# Tuning a nanobody against carbonic anhydrase

The target is carbonic anhydrase: MNLEDYAEGNQLFKSYFKKNKESLLKLVTSGQSPKALFIGCSDSRVIPDLMVQSDPGDLFVIRNVGNFVPPYKPDEDFHATASGIEYAVSILKVKEVIICGHTHCGACSSLYEEIDDPSLIHTKKWLELGKSAKTSAILSLGVNAPKEELLRLTEKLSIMKQIDNLLTYPIIKARFEAGTLSIHGWYYDIETGNIDYYNAETCEFLPLKDLVQTSDNL

The starting binder is a nanobody: EVQLVESGGGLVQPGGSLTLSCAASGFTVSDHINAWYRQAPGKKRELVAGILTTRRKVYMDSVKGRFTISRDNAKNSVYLQMNSLRAEDTAVYYCATVDDDPSGPSLDLNYLWGQGTLVTVSS

Here is the predicted structure of the unmutated complex.
């Protein structure tokens, strides 16, 4: 894809803009008021707004390699993920946080590979945020488990670890305990488009579609 | 000194119960993955129950519904409650912790092991 392709794509997008102009311009005059913070992977096959058919203004989106959340560390360094979390929760006052992992995650598979390339110093350090998920998967399945099963479980356990890290943020913990913030773990299957959600009562990932059917039957 | 010390093993009749304890010293048990393994004579050491980093509990199929793993952070200890014991549960039971230490292609976990406590289930 070249620059001319991007320019043409933008011209086609302007048809959407014209059709939705009133609502889009209202976001300018009133400001954004998203209901949810979505933390997802930078994987090009993961497109948050498309996956849930949201409109502009619905989601505040953070993307990084592996959908990781570093634990709270109040220091003087630059923290893109932490600052986005704080902005969404304290300034925009979102009511939901979604941490969305996915199948065939490159970050999770990289946990099982040697990284010796000095050009990847920051990537190598960043991947440490997934190491406990790898350890947990190996413990749960054993060393003789098929690699695919290890990878799929690592991806799921990473989502749970990132939720634990999210809860180390004082503003997150306070609002979660007060019941003014809900936290969700989602697992997106890039082969089917299906999303599973983590159910804390059953301790399992269950099909997101089941929430629609249950709601329709009430 | 960093160590794990198991206790509570013994002789019990089928259908009986035992509680195994694992006291940790020199480190905080809640900072790690905690697990119970067992080894019957002539068999490989196998995972019985674990508390993962997400605080999720895992159990081998043959003990589900009968065994419960738990942790008491104030006592820095991990427990295995064993109910409805069977002869095939006879083994040396080991407490373990696992650090987040394997890197690259290695699948070898970094275990800290206790000395083991014998559980015998016999009439």
């Amino acid at each position: 894809m070249n620059l001319e392709d991007y320019a043409e794509g933008n011209q086609l997008f302007k048809s959407y803009f014209k059709k939705n102009k009133e609502s889009l311009l209202k976001l300018v005059t009133s400001g954004q008021s998203p209901k949810a913070l979505f933390i997802g992977c930078s994987d090009s096959r993961v497109i948050p707004d498309l996956m849930v058919q949201s409109d502009p203004g619905d989601l505040f989106v953070i993307r990084n390699v592996g959908n990781f959340v570093p634990p709270y560390k109040p220091d003087e360094d630059f923290h893109a993920t932490a600052s986005g979390i704080e902005y969404a929760v304290s300034i925009l006052k979102v009511k939901e946080v979604i941490i969305c992992g996915h199948t065939h995650c490159g970050a999770c598979s990289s946990l099982y590979e040697e990284i010796d390339d000095p050009s990847l110093i920051h990537t190598k350090k960043w991947l440490e945020l997934g190491k406990s998920a790898k350890t947990s998967a190996i413990l749960s399945l054993g060393v003789n488990a098929p690699k695919e099963e290890l990878l799929r479980l690592t991806e799921k356990l990473s989502i749970m670890k990132q939720i634990d890290n999210l809860l180390t943020y004082p503003i997150i913990k306070a609002r979660f305990e007060a019941g003014t913030l809900s936290i969700h773990g989602w697992y997106y299957d890039i082969e089917t488009g299906n999303i599973d959600y983590y159910n804390a009562e059953t301790c399992e990932f269950l099909p997101l579609k089941d929430l629609v059917q249950t709601s329709d039957n009430l | 000194e960093v160590q794990l010390v198991e206790s509570g093993g013994g002789l019990v009749q089928p259908g009986g119960s035992l509680t195994l304890s694992c006291a940790a010293s020199g480190f905080t048990v809640s900072d790690h993955i905690n697990a119970w393994y067992r080894q019957a004579p002539g068999k490989k050491r196998e995972l019985v129950a674990g508390i993962l980093t997400t605080r999720r509990k895992v159990y081998m199929d043959s003990v589900k519904g009968r065994f419960t793993i738990s942790r008491d952070n104030a006592k820095n200890s991990v427990y295995l409650q064993m109910n409805s014991l069977r002869a095939e549960d006879t083994a040396v039971y080991y407490c373990a912790t696992v650090d987040d230490d394997p890197s690259g292609p290695s699948l070898d976990l970094n275990y800290l092991w206790g000395q083991g406590t014998l559980v015998t289930v016999s009439s």

The site is largely helical. The nanobody's CDR3 loop covers a mostly hydrophobic patch around target T135, I138 and L139, while CDR2 reaches target M160 and D164. Numbering runs sequentially along each chain, without an antibody scheme.

Every structure and outcome here is computed, not measured. Each mutant is built from, and compared with, the best design so far, called the working design.

## 1. R56W+P105A

R56 in CDR2 hydrogen-bonds to the backbone of target C203, and P105 in CDR3 rests against target E114. Introducing R56W+P105A is predicted to raise binding greatly, and both mutations are kept.

W56 nestles among target L153, K156, L157, M160, Y198 and F205, while A105 only grazes the target. Filling that largely hydrophobic pocket probably helps, though this pair cannot separate the two effects.

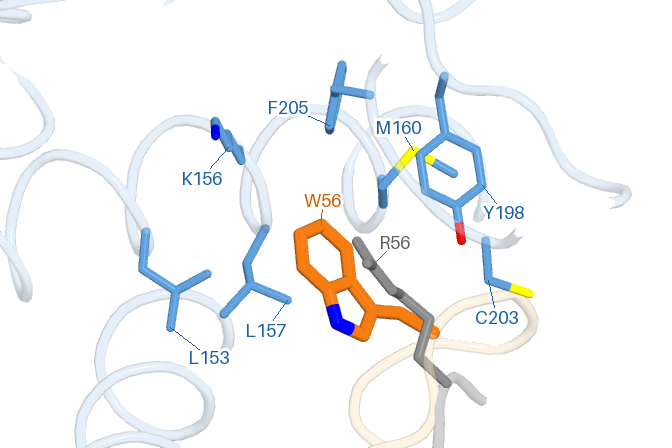
R56W, with the old side chain gray, the new one orange, and target residues including L157, M160 and Y198 blue. These views use one predicted model apiece and draw its polar contacts as dashes; the text goes by what most predictions agree on, which may be fewer bonds.

## 2. R55I+D100L

R55 in CDR2 lies against target M160 and makes a backbone hydrogen bond to Y198. D100 in CDR3 touches target K131 and has a backbone bond to T135. For R55I+D100L, predicted binding is steady, and neither is adopted.

I55 keeps the backbone bond and packs against target M160 and Y198, while L100 meets target K131 and S132. Extra hydrophobicity here seems to bring no net benefit.

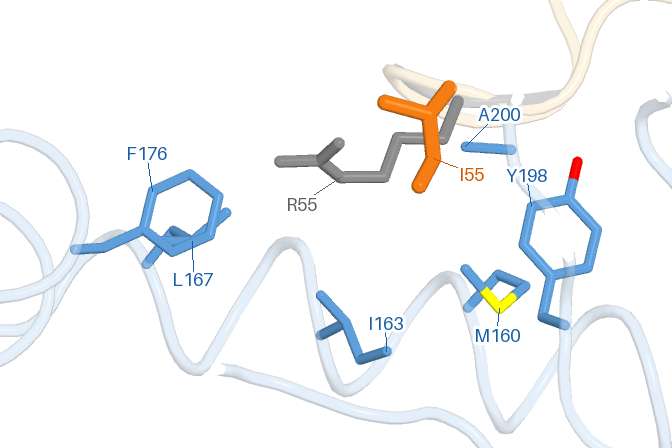
R55I near target M160, L167 and Y198.

## 3. T53A

T53 in CDR2 leans on target M160. In the model, T53A makes the nanobody bind better, so it joins the working design.

A53 touches target M160 and K161, and binder L52 gains contact with target S140 and a backbone bond to K161. The smaller side chain may let CDR2 settle closer.

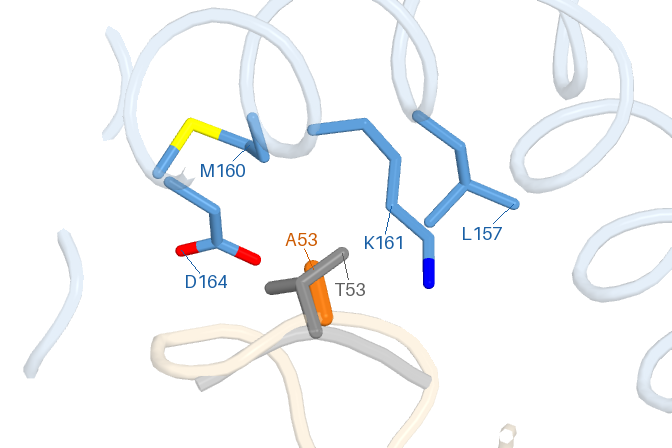
T53A beside target L157, M160, K161 and D164.

## 4. A35S+S106G

A35 in CDR1 brushes target L139, and S106 in CDR3 makes a backbone hydrogen bond to target K134. Following A35S+S106G, the nanobody is expected to bind far less tightly. The pair is dropped.

Both contacts survive, though binder D100 loses its backbone bond to target T135. The contacts hardly explain so large a fall; glycine may loosen the loop, or serine may suit its nonpolar neighbor poorly.

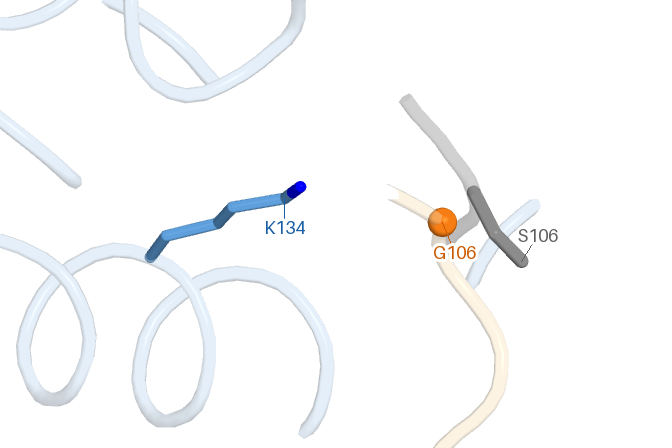
S106G next to target K134.

## 5. V98D+S106M

In CDR3, V98 sits against target T135 and L139, and S106 has its backbone bond to target K134. Relative to the working design, V98D+S106M makes the predicted interaction much weaker, and it is discarded.

The model cannot place this mutant reliably. Burying aspartate's charge beside a leucine is a plausible cause, but the methionine may contribute.

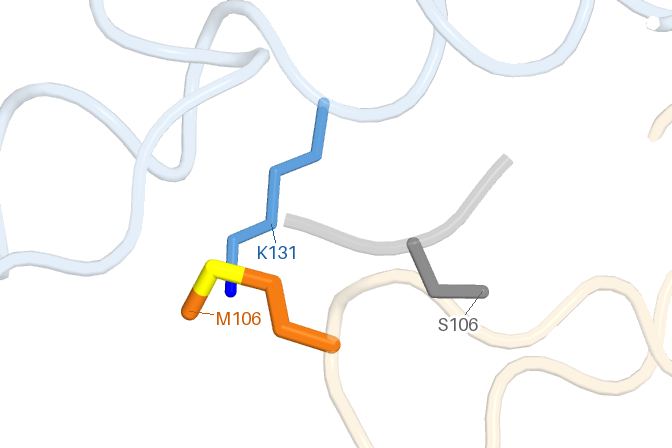
S106M laid onto the earlier design's pose, near target K131.

## 6. L52Y+G104K

L52 in CDR2 fits among target S136, S140 and L157, and G104 in CDR3 has a backbone bond to target K134. Introducing L52Y+G104K is predicted to lower binding sharply, so neither stays.

No dependable binding geometry emerges. Tyrosine may be too bulky for the space, or the loop may need glycine's backbone freedom.

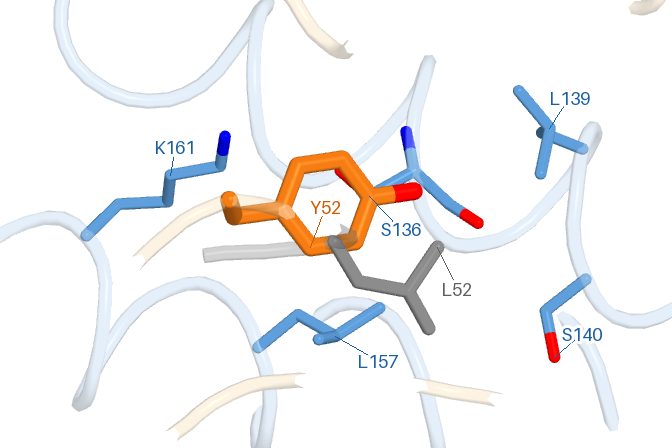
L52Y overlaid on the earlier design's pose, among target S136, S140 and L157.

## 7. A105L

A105 in CDR3 skims target Y112, E113, E114 and K134. For A105L, computed binding is about level, and alanine remains.

Leucine packs against target E114, but binder V98 loses contact with target T135 and binder S106 loses its backbone bond. These changes may cancel out.

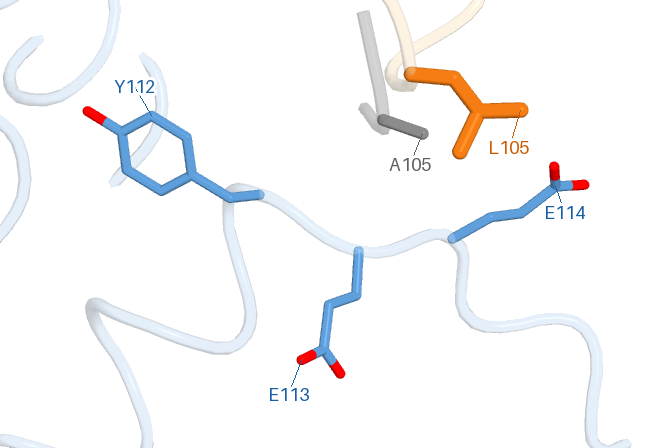
A105L alongside target Y112, E113 and E114.

## 8. R55M+W56V

R55 now forms a salt bridge with target D164, and W56 fills its pocket. R55M+W56V makes the modelled nanobody bind worse, and the pair is set aside.

M55 keeps the backbone bond to target Y198 and touches M160, but cannot form the salt bridge. V56 no longer reaches target L153, K156 or F205. Either loss could account for the decline.

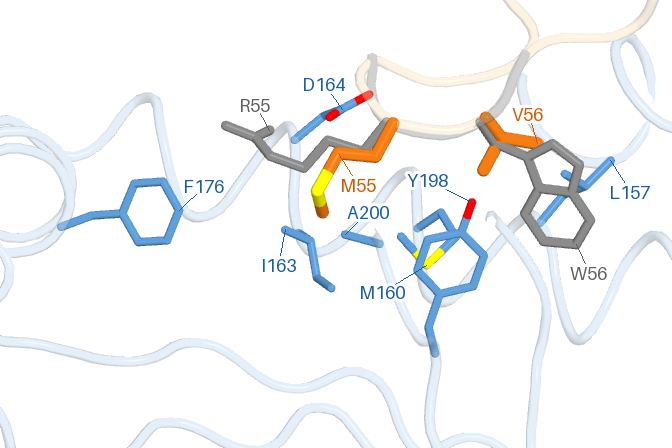
R55M+W56V with target L157, M160, D164 and Y198.

## 9. T54E+S103G

T54 in CDR2 hydrogen-bonds to target D164, and S103 in CDR3 lightly touches target E114. Following T54E+S103G, the nanobody is predicted to bind more tightly. Both enter the working design.

E54 retains a backbone bond to target D164 and packs against it, although this brings like charges together. G103 stays peripheral, and binder A35 now packs against target L139. The contacts offer no clear explanation for the gain.

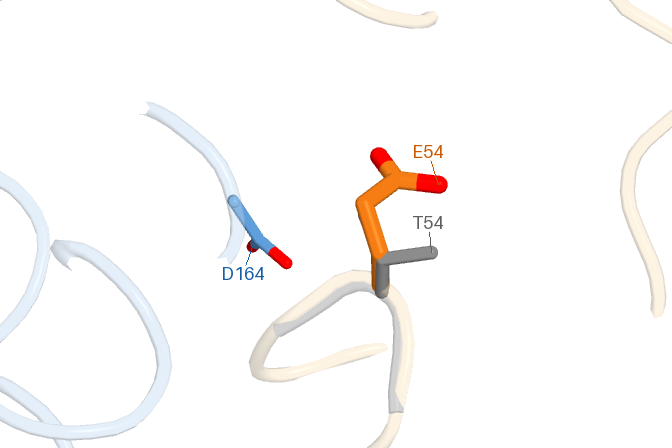
T54E beside target D164.

## 10. L52V

Binder L52 touches target S136, S140 and L157, with backbone bonds to S136 and K161. Relative to the working design, L52V makes the computed interaction neither stronger nor weaker, so leucine stays.

Valine gives up target S140 but keeps the rest, suggesting that a smaller aliphatic side chain is enough.

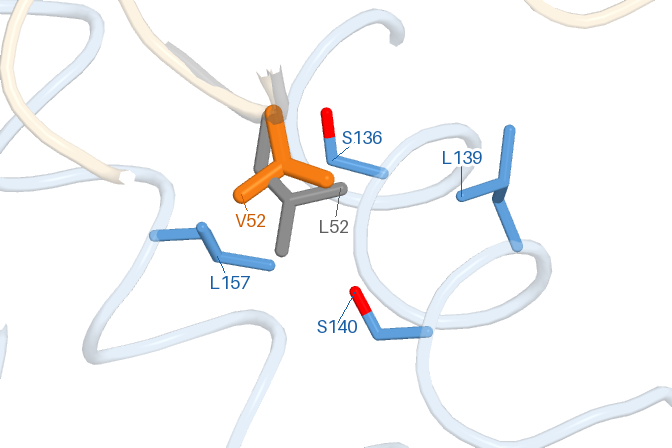
L52V among target S136, L139, S140 and L157.

## 11. W56T

Binder W56 spans the pocket lined by target L153, L157, M160, Y198 and F205. Introducing W56T is expected to lower binding, and tryptophan is retained.

Threonine only grazes target L157 and M160, and binder A35, L52 and A53 also lose contacts. This lone mutation shows that tryptophan matters in the model, probably because it fills the pocket.

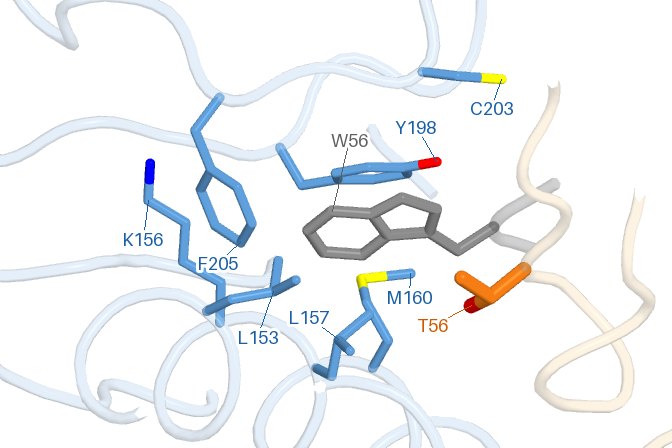
W56T with target L153, L157, M160, Y198 and F205.

## 12. E54G+L109E

E54 in CDR2 rests on target D164, while L109 in CDR3 covers target T135, I138 and L139. For E54G+L109E, predicted binding is far lower. Neither is carried forward.

G54 makes only glancing contact, E109 finds no stable partner, and contacts shift elsewhere. A charge probably suits the hydrophobic patch poorly, though losing the hold on target D164 may also hurt.

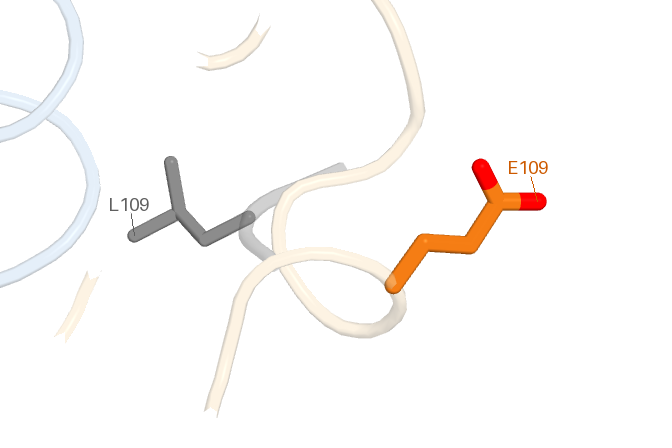
L109E with the old binder laid onto the new pose and no target residue within drawing range.

## 13. E54K+W56F

Binder E54 sits by the negative charge of target D164, and binder W56 occupies the pocket. In the prediction, E54K+W56F makes the nanobody bind worse, leaving the working design unchanged.

K54 keeps the backbone bond and packing without the like-charge pairing. F56, however, misses target L153, K156 and F205. The smaller ring is the likelier culprit, though its effect is not isolated.

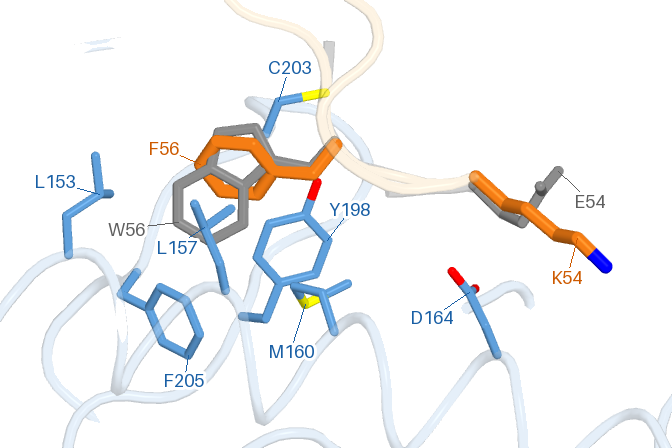
E54K+W56F near target L157, M160, D164 and Y198.

## 14. L109I

Binder L109 lies across target T135, I138 and L139. Following L109I, the nanobody is expected to bind about as tightly as the working design, which keeps its leucine.

Isoleucine touches the same residues, so the patch appears to accept either hydrophobic shape. New contacts from binder D101 and P102 bring no evident gain.

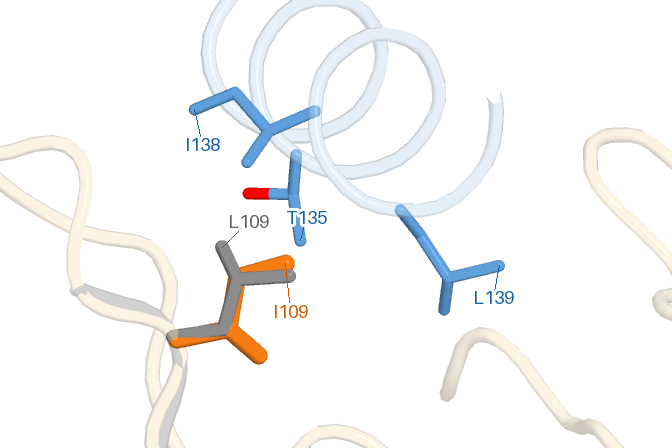
L109I against target T135, I138 and L139.

## 15. I33N

I33 in CDR1 packs against target T135 and S136. Relative to the working design, I33N makes the predicted interaction weaker, and it is not kept.

Asparagine trades that packing for hydrogen bonds to target S136 and K161. These may not repay the lost nonpolar contact and the cost of stripping water from an amide.

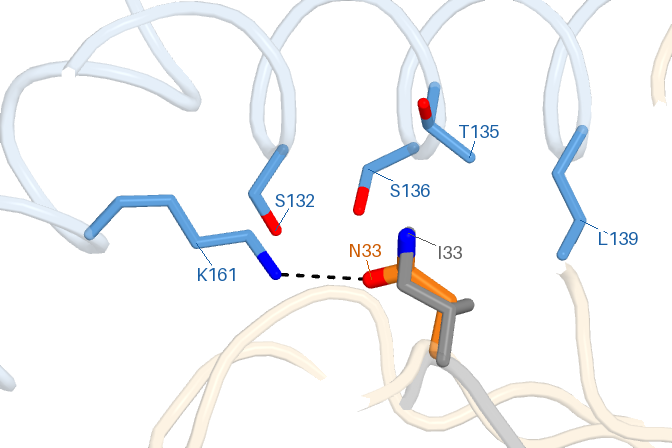
I33N near target T135, S136 and K161.

## What this target wants

The best design carries T53A+T54E+R56W+S103G+P105A and is predicted to bind far better than the start, with a confidently modelled interface.

Its sequence is: EVQLVESGGGLVQPGGSLTLSCAASGFTVSDHINAWYRQAPGKKRELVAGILAERWKVYMDSVKGRFTISRDNAKNSVYLQMNSLRAEDTAVYYCATVDDDPGGASLDLNYLWGQGTLVTVSS

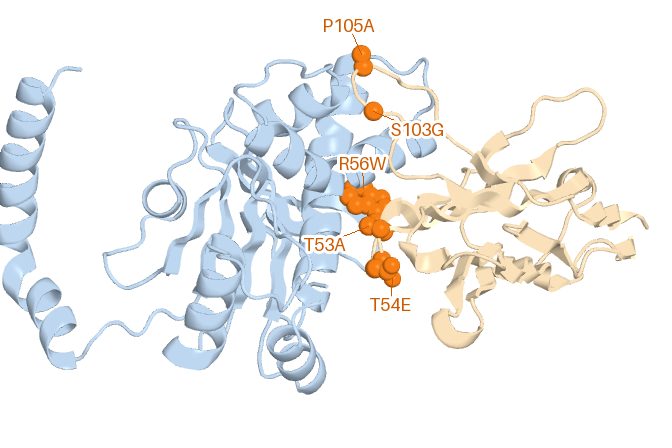
The final complex, with the target pale blue, the binder pale orange and the mutated side chains as orange spheres.

In CDR2, the predictions favor tryptophan at 56, filling the pocket around target L157, M160, Y198 and F205. They prefer alanine to threonine at 53 and accept leucine or valine at 52. Binder positions 54 and 55 hold target D164 and Y198 through backbone bonds that several side chains preserve; E54 is supported only together with G103.

On the target's T135, I138 and L139 patch, the predictions favor aliphatic binder residues: I33, V98, and leucine or isoleucine at 109. Binder L47 and L107 also pack here but go untested, while G104 and S106 make backbone bonds to target K134.

The predictions argue against shrinking W56 or swapping I33's packing for hydrogen bonds. More tentatively, since the evidence comes from paired mutations, they disfavor acidic residues at 98 or 109, a bulky ring at 52, and replacing A35, G104 or S106.